# Shaping a minibinder for a putative restriction endonuclease

This site on a putative restriction endonuclease from an unclassified Methylobacterium mixes nonpolar side chains with polar and charged groups. A binder must cover the former without depriving the latter of bonding partners. All structures and outcomes here are computed, not measured.

Target: MGLHGGGHGGCGTRRMTPEEFFRWQEGQDEPFELVDGVPIPKHRMMTGASVQHDRVTVNIIIALGNQLRGSRCRPTTDDVSLRTSITTIRRPDVTVECGEMVYDTHEAREPRLVVEVASPSTTTVDRTVKLEEYKRHPSL

Starting binder: MILYGDEKRYVFPSEERDDDGTFYYLFEFEYNKDSGILILVDVKRFKSKEDAEKYIKENNLKYYSVLDVKI

Predicted complex (target, then binder):
């Protein structure tokens, strides 16, 4: 008779592919990012979304939407992901997506601008890592 | 004013009303053209539009426009 003190289902030592991640994400009740194959809650360092974060994000979306009216581009929320490498999927707070609209997918096709609305958990290291990741994206 | 690398500072203005009256917010962002990213770096609040515009001028800031940046 053995009892196993296993993990809480999901995030172990095994790395996920992006395809496994998107399928796995559909079963979760909060948004995640995939960082070097490991799923990390997007709001891990936040105590929920703040009113300031929300007000800034909405104002940015409105401003970008107004400026982009009539063009092939549109702002999207953090429900649209960006693949920054074969092992990393990010959820920017706002993305300007200029590709053909494919409504039943999870990823931006031709992201042209990323907006990160900082929260109290933002660090210099996190900023530097994300800058290098986004720099590698062919559409940005 | 301190400038870092290739980043430039842009603002998005907002007029908001709350319990203490009407306020003029400037959401201040750094733009990195090599990575295509805007990152929020500050939120400023002013009681008059004139004070907000003075701040923009004194700090050599610009209102964000998709025409002025990489798209």

## F to Y at position 27, G to N at position 36

Problem: Do these strand replacements help, hurt or change nothing?

Solution: They help predicted binding, and this variant becomes the current lead. Binder Y27 adds a hydrogen bond to target N59, and binder N36 adds one to the target's R112 backbone. Either may contribute.

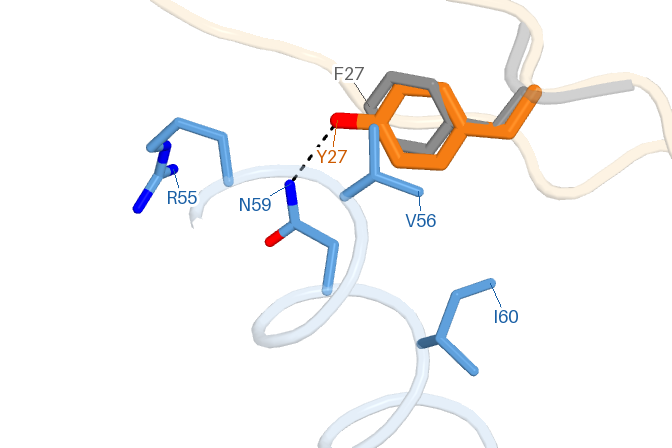
F (gray) to Y (orange) at position 27, with target V56 and N59 (blue). Throughout, dashed lines are the polar contacts of just the one model drawn; the description keeps to bonds found in a majority of the models.

## N to W at position 36, I to Y at position 39

Problem: Before ordering, should we expect weaker binding?

Solution: Yes, predicted binding suffers greatly. In the third strand, tryptophan meets target L113 but loses the R112 bond, while tyrosine trades target L131 for E116 and K130.

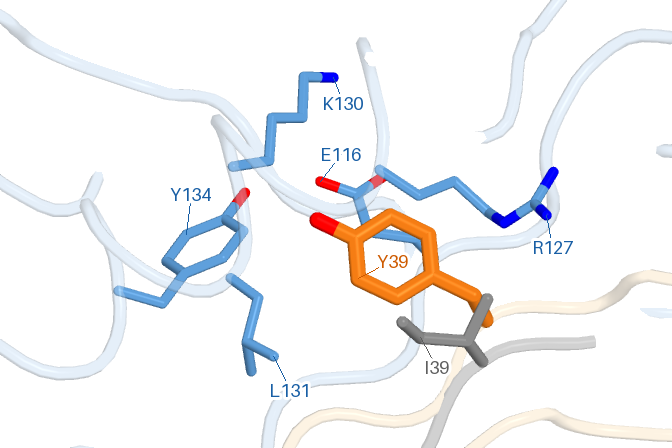
I to Y at position 39, with target R127 and L131.

## N to L at position 32, N to M at position 36

Problem: Will this variant bind worse?

Solution: Yes, far worse in the prediction. The second-strand leucine adds contact with target K135, but methionine, lacking an amide, drops the bond to target R112.

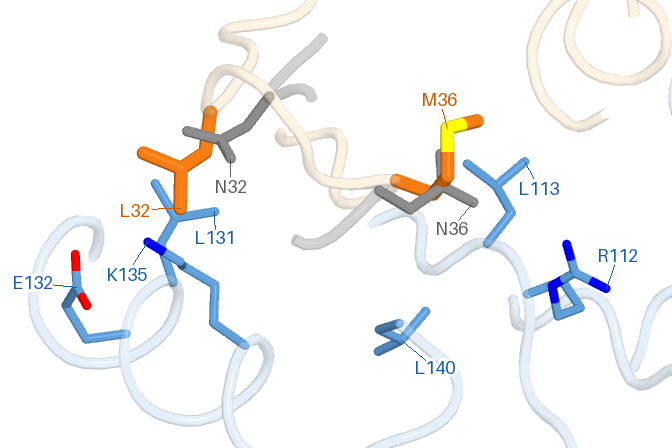
Replacements L32 and M36, with target R112 and L131.

## N to Q at position 36, Y to R at position 64

Problem: Does the association become less stable?

Solution: Yes, modelled stability falls. Glutamine keeps an amide yet misses target R112, suggesting that length matters. The loop arginine loses tyrosine's contact with target L64.

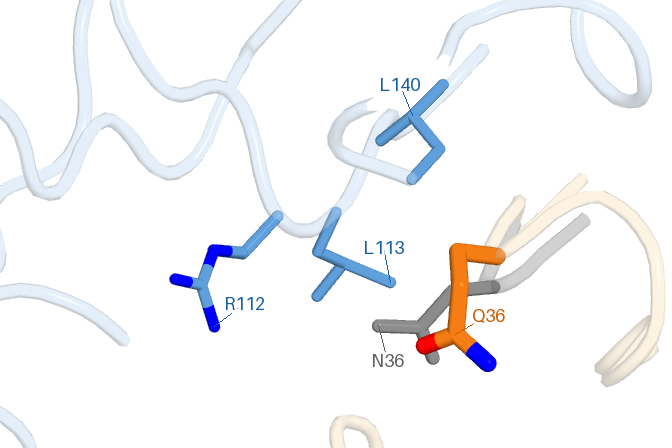
N to Q at position 36, with target R112 and L140.

## Y to E at position 27, S to N at position 35

Problem: Is this pair helpful, harmful or neutral?

Solution: Neutral, as predicted, so the current lead stays. Glutamate preserves contact with target V56 and the N59 hydrogen bond, so a ring seems dispensable. The loop asparagine rests against target K135.

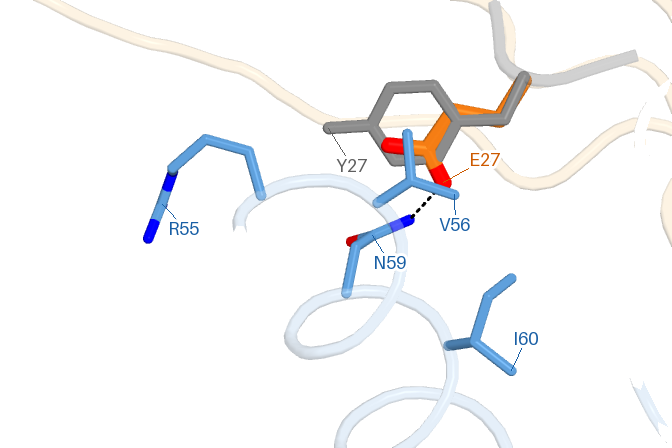
Y to E at position 27, with target V56 and N59.

## N to P at position 36, S to K at position 65

Problem: Before this goes on order, does it hurt binding?

Solution: Yes, computed binding suffers badly. Proline cannot donate the hydrogen bond to target R112, and the binder shifts. The loop lysine, like serine, only grazes target Q67.

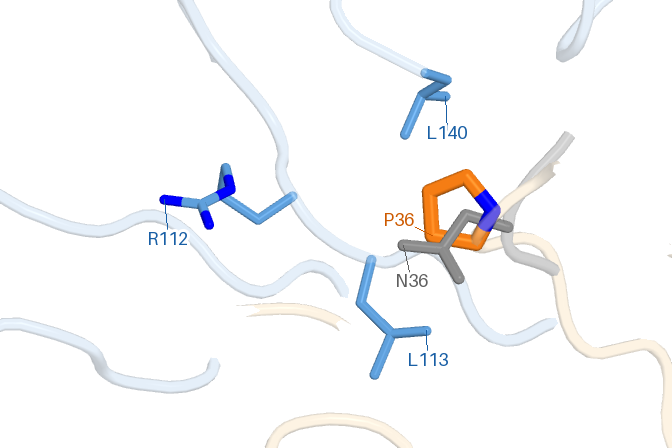
N to P at position 36, with target R112 and L113.

## Y to N at position 27, S to Y at position 65

Problem: Is this variant going to bind worse?

Solution: Yes, it is predicted to. Asparagine, perhaps too short, loses the bond to target N59, as does binder S14. The new tyrosine lies against target Q67.

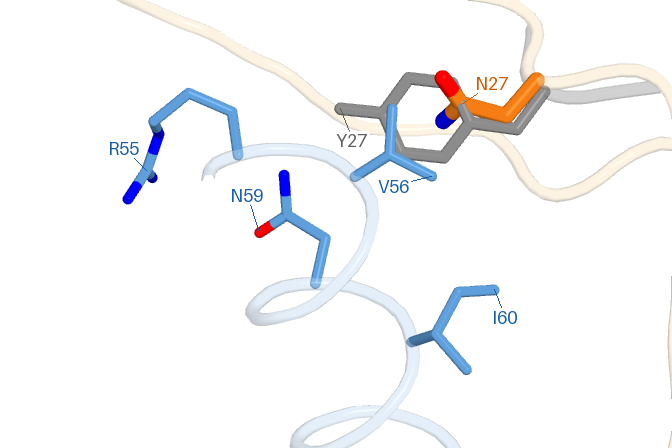
Y to N at position 27, with target V56 and N59.

## I to E at position 2, N to P at position 36

Problem: Do these replacements destabilize the complex?

Solution: Yes, predicted stability drops. Loop position 2 has no lasting target contact either way, so suspicion falls on proline, which again loses the bond to target R112.

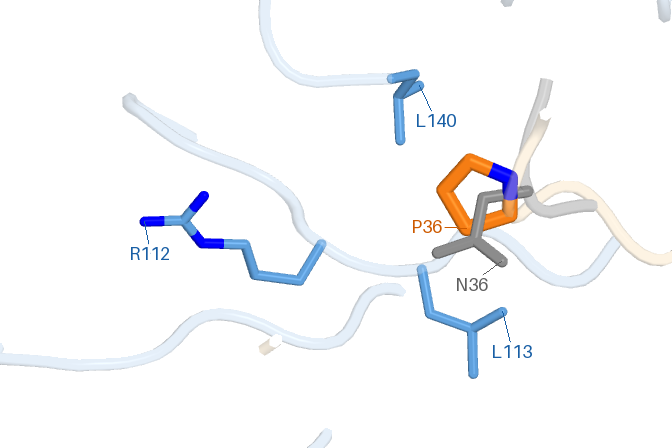
N to P at position 36, with target R112 and L140.

## Y to F at position 27, N to E at position 36

Problem: Does this pair help, hurt or do neither?

Solution: It hurts predicted binding severely. The binder cannot be placed reliably, so contacts offer no explanation.

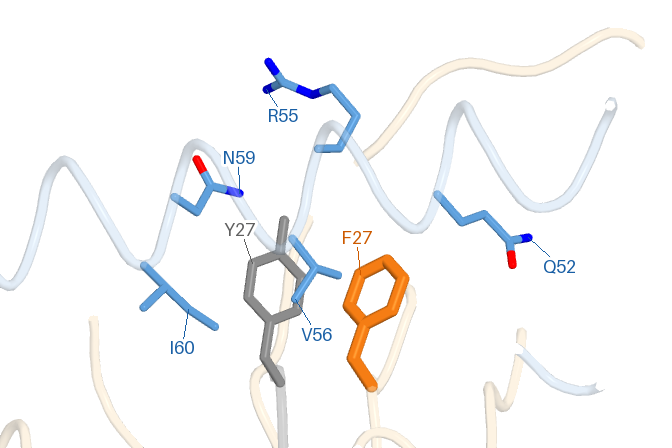
Y to F at position 27, with target V56 and N59.

## F to L at position 29, N to I at position 36

Problem: Would ordering this variant cost us binding?

Solution: Yes, a large loss is expected. In the second strand, leucine gives up phenylalanine's packing against target I60 and V115. Isoleucine loses the bond to target R112, and the binder moves.

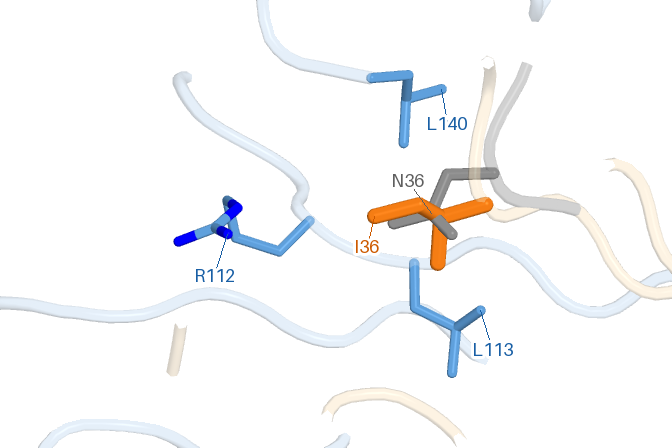
N to I at position 36, with target R112 and L113.

## S to K at position 35, I to A at position 37

Problem: Will binding be worse?

Solution: Yes, far worse in the model. Lysine forms a salt bridge with target E132, but the small third-strand alanine gives up most packing against target V114, L131 and Y134, plausibly the greater effect.

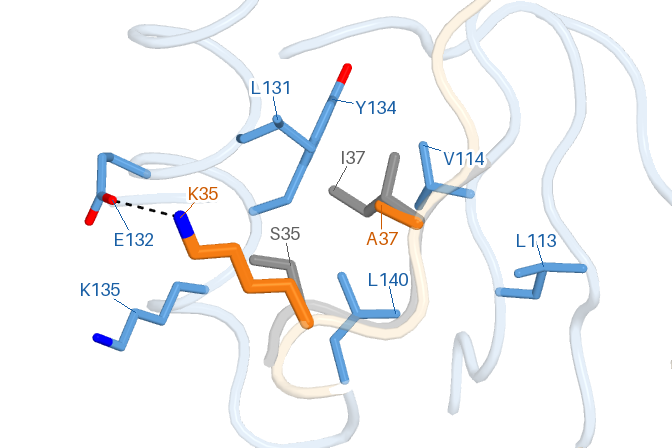
Replacements K35 and A37, with target V114, E132 and Y134.

## F to G at position 29, L to V at position 40

Problem: Is this association less stable?

Solution: Yes, computed stability falls sharply. Glycine has no side chain to offer target I60 and V115. The binder repositions, and the third-strand valine meets target I60 instead of V56 and V117.

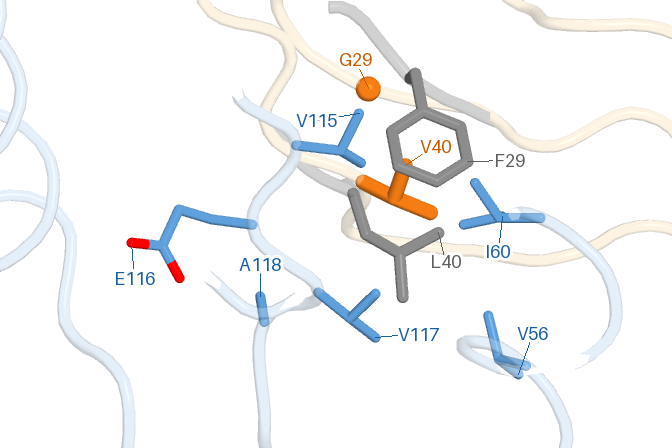
Replacements G29 and V40, with target V56, I60 and V115.

## L to V at position 38, L to V at position 40

Problem: Rate these third-strand replacements: helpful, harmful or neutral?

Solution: Very harmful to predicted binding. Backbone pairing survives, but the shorter side chains lose target L113 and V56, and binder F29 loses its packing. Pairing alone appears insufficient.

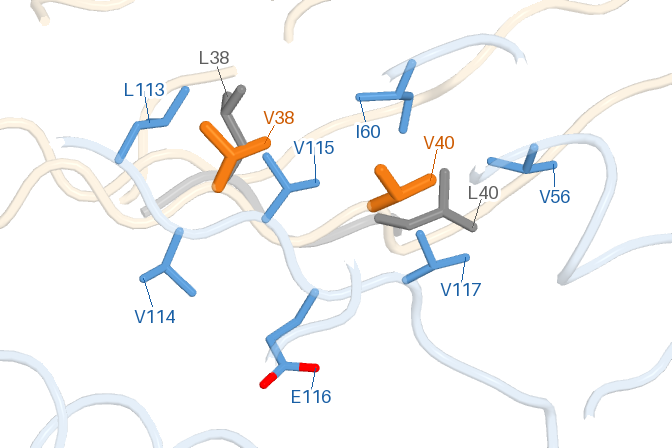
Replacements V38 and V40, with target V56, L113 and V117.

## F to T at position 29, I to L at position 37

Problem: Before we order this pair, does binding suffer?

Solution: Yes, heavily in the prediction. Leucine keeps isoleucine's partners, whereas threonine loses target I60 and V115, making the missing ring the likelier cause.

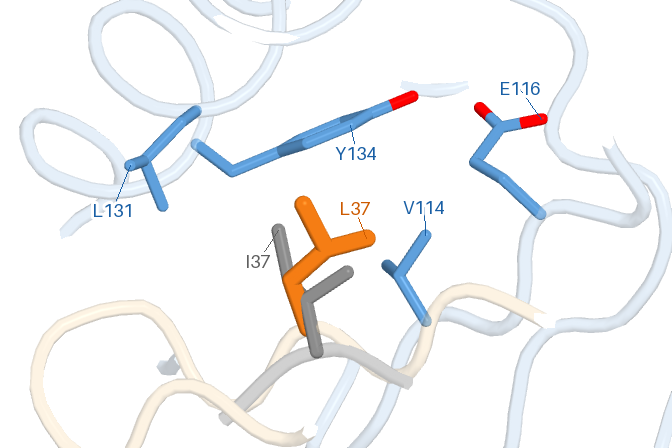
I to L at position 37, with target V114 and Y134.

## D to S at position 34, Y to L at position 64

Problem: Will this loop variant bind worse?

Solution: No, predicted binding is about equal, and the current lead stays. Serine settles against target K135. Leucine loses contact with target L64 but keeps its own backbone bond to target Q67.

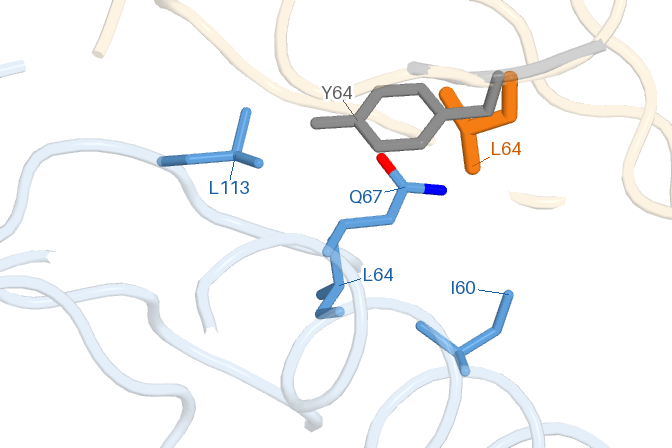
Y to L at position 64, with target L64 and Q67.

## I to K at position 2, L to W at position 38

Problem: Does the complex lose stability?

Solution: Yes, modelled stability drops steeply. Position 2 remains unengaged. Tryptophan still meets target L113 and V115, but the binder shifts, perhaps from crowding, and its F12 leaves target I60 and A63.

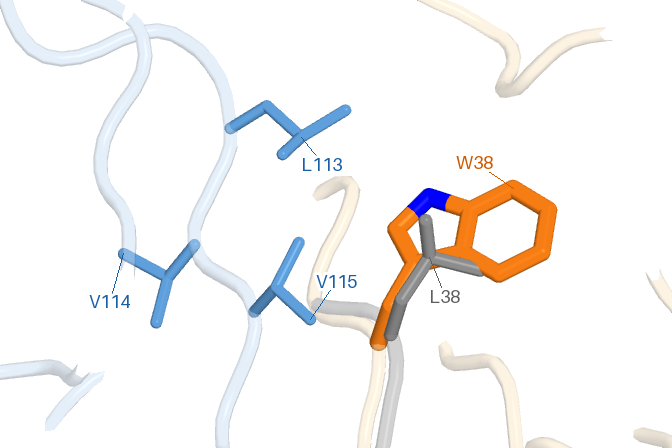
L to W at position 38, with target L113 and V115.

## S to K at position 35, K to L at position 70

Problem: Ahead of an order, do these loop replacements hurt?

Solution: Yes, predicted binding weakens. Lysine bonds to the target backbone at K135 and L140, and leucine meets target R112. Losses elsewhere, including binder S14's bond to target N59, may outweigh these gains.

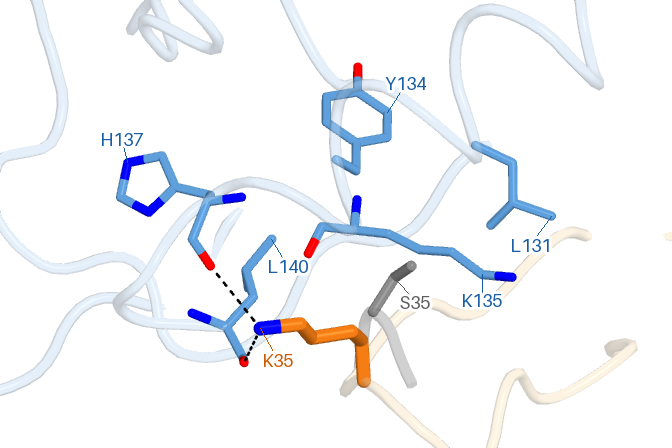
S to K at position 35, with target K135 and L140.

## E to L at position 16, Y to D at position 31

Problem: Helpful, harmful or neutral?

Solution: Strongly harmful, as computed. The first-strand leucine cannot keep glutamate's hydrogen bond to target N59. The second-strand aspartate loses a glancing contact with target L113, and binder F29 also disengages.

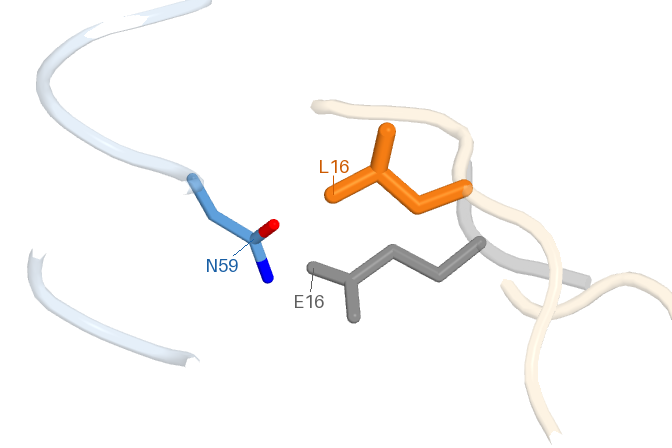
E to L at position 16, with target N59 and the old binder overlaid on the new pose.

## I to V at position 37, Y to L at position 64

Problem: Is this variant going to bind worse?

Solution: No, it is predicted to bind better and becomes the current lead. Valine retains target V114, L131 and Y134, and leucine keeps the backbone bond to target Q67. That leucine appeared earlier in a neutral pair, which hints at valine without isolating it. The contacts do not clearly explain the gain.

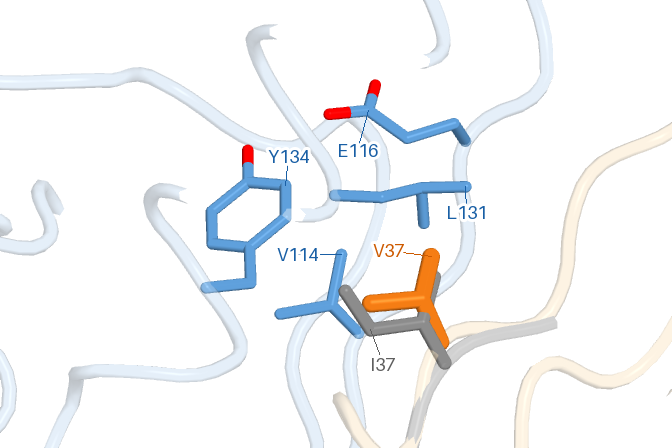
I to V at position 37, with target V114, L131 and Y134.

## What this target wants

The best design carries Y27, N36, V37 and L64. Its interface is confidently modelled, and its predicted binding is far better than the starting binder's.

Final binder: MILYGDEKRYVFPSEERDDDGTFYYLYEFEYNKDSNVLILVDVKRFKSKEDAEKYIKENNLKYLSVLDVKI

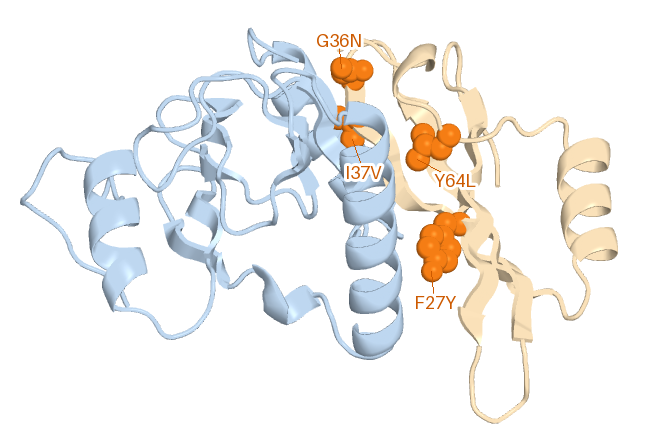
The final complex, with the target pale blue, the binder pale orange and replaced side chains as orange spheres.

The predictions favor a binder strand, positions 36 to 40, paired with the target backbone at V114 and E116. Asparagine suits position 36, where it bonds to the target's R112 backbone. Every variant replacing it fares worse, though each carries a second replacement. Valine or isoleucine at 37, leucines at 38 and 40, and phenylalanines at 12 and 29 cover the nonpolar surface.

Around that core, the predictions favor side chains at binder positions 14, 16 and 27 that hydrogen-bond to target N59, while position 64 accepts tyrosine or leucine. They disfavor variants that remove the ring at 29, shorten the leucines at 38 and 40, or place alanine at 37, tryptophan at 38 or lysine at 35.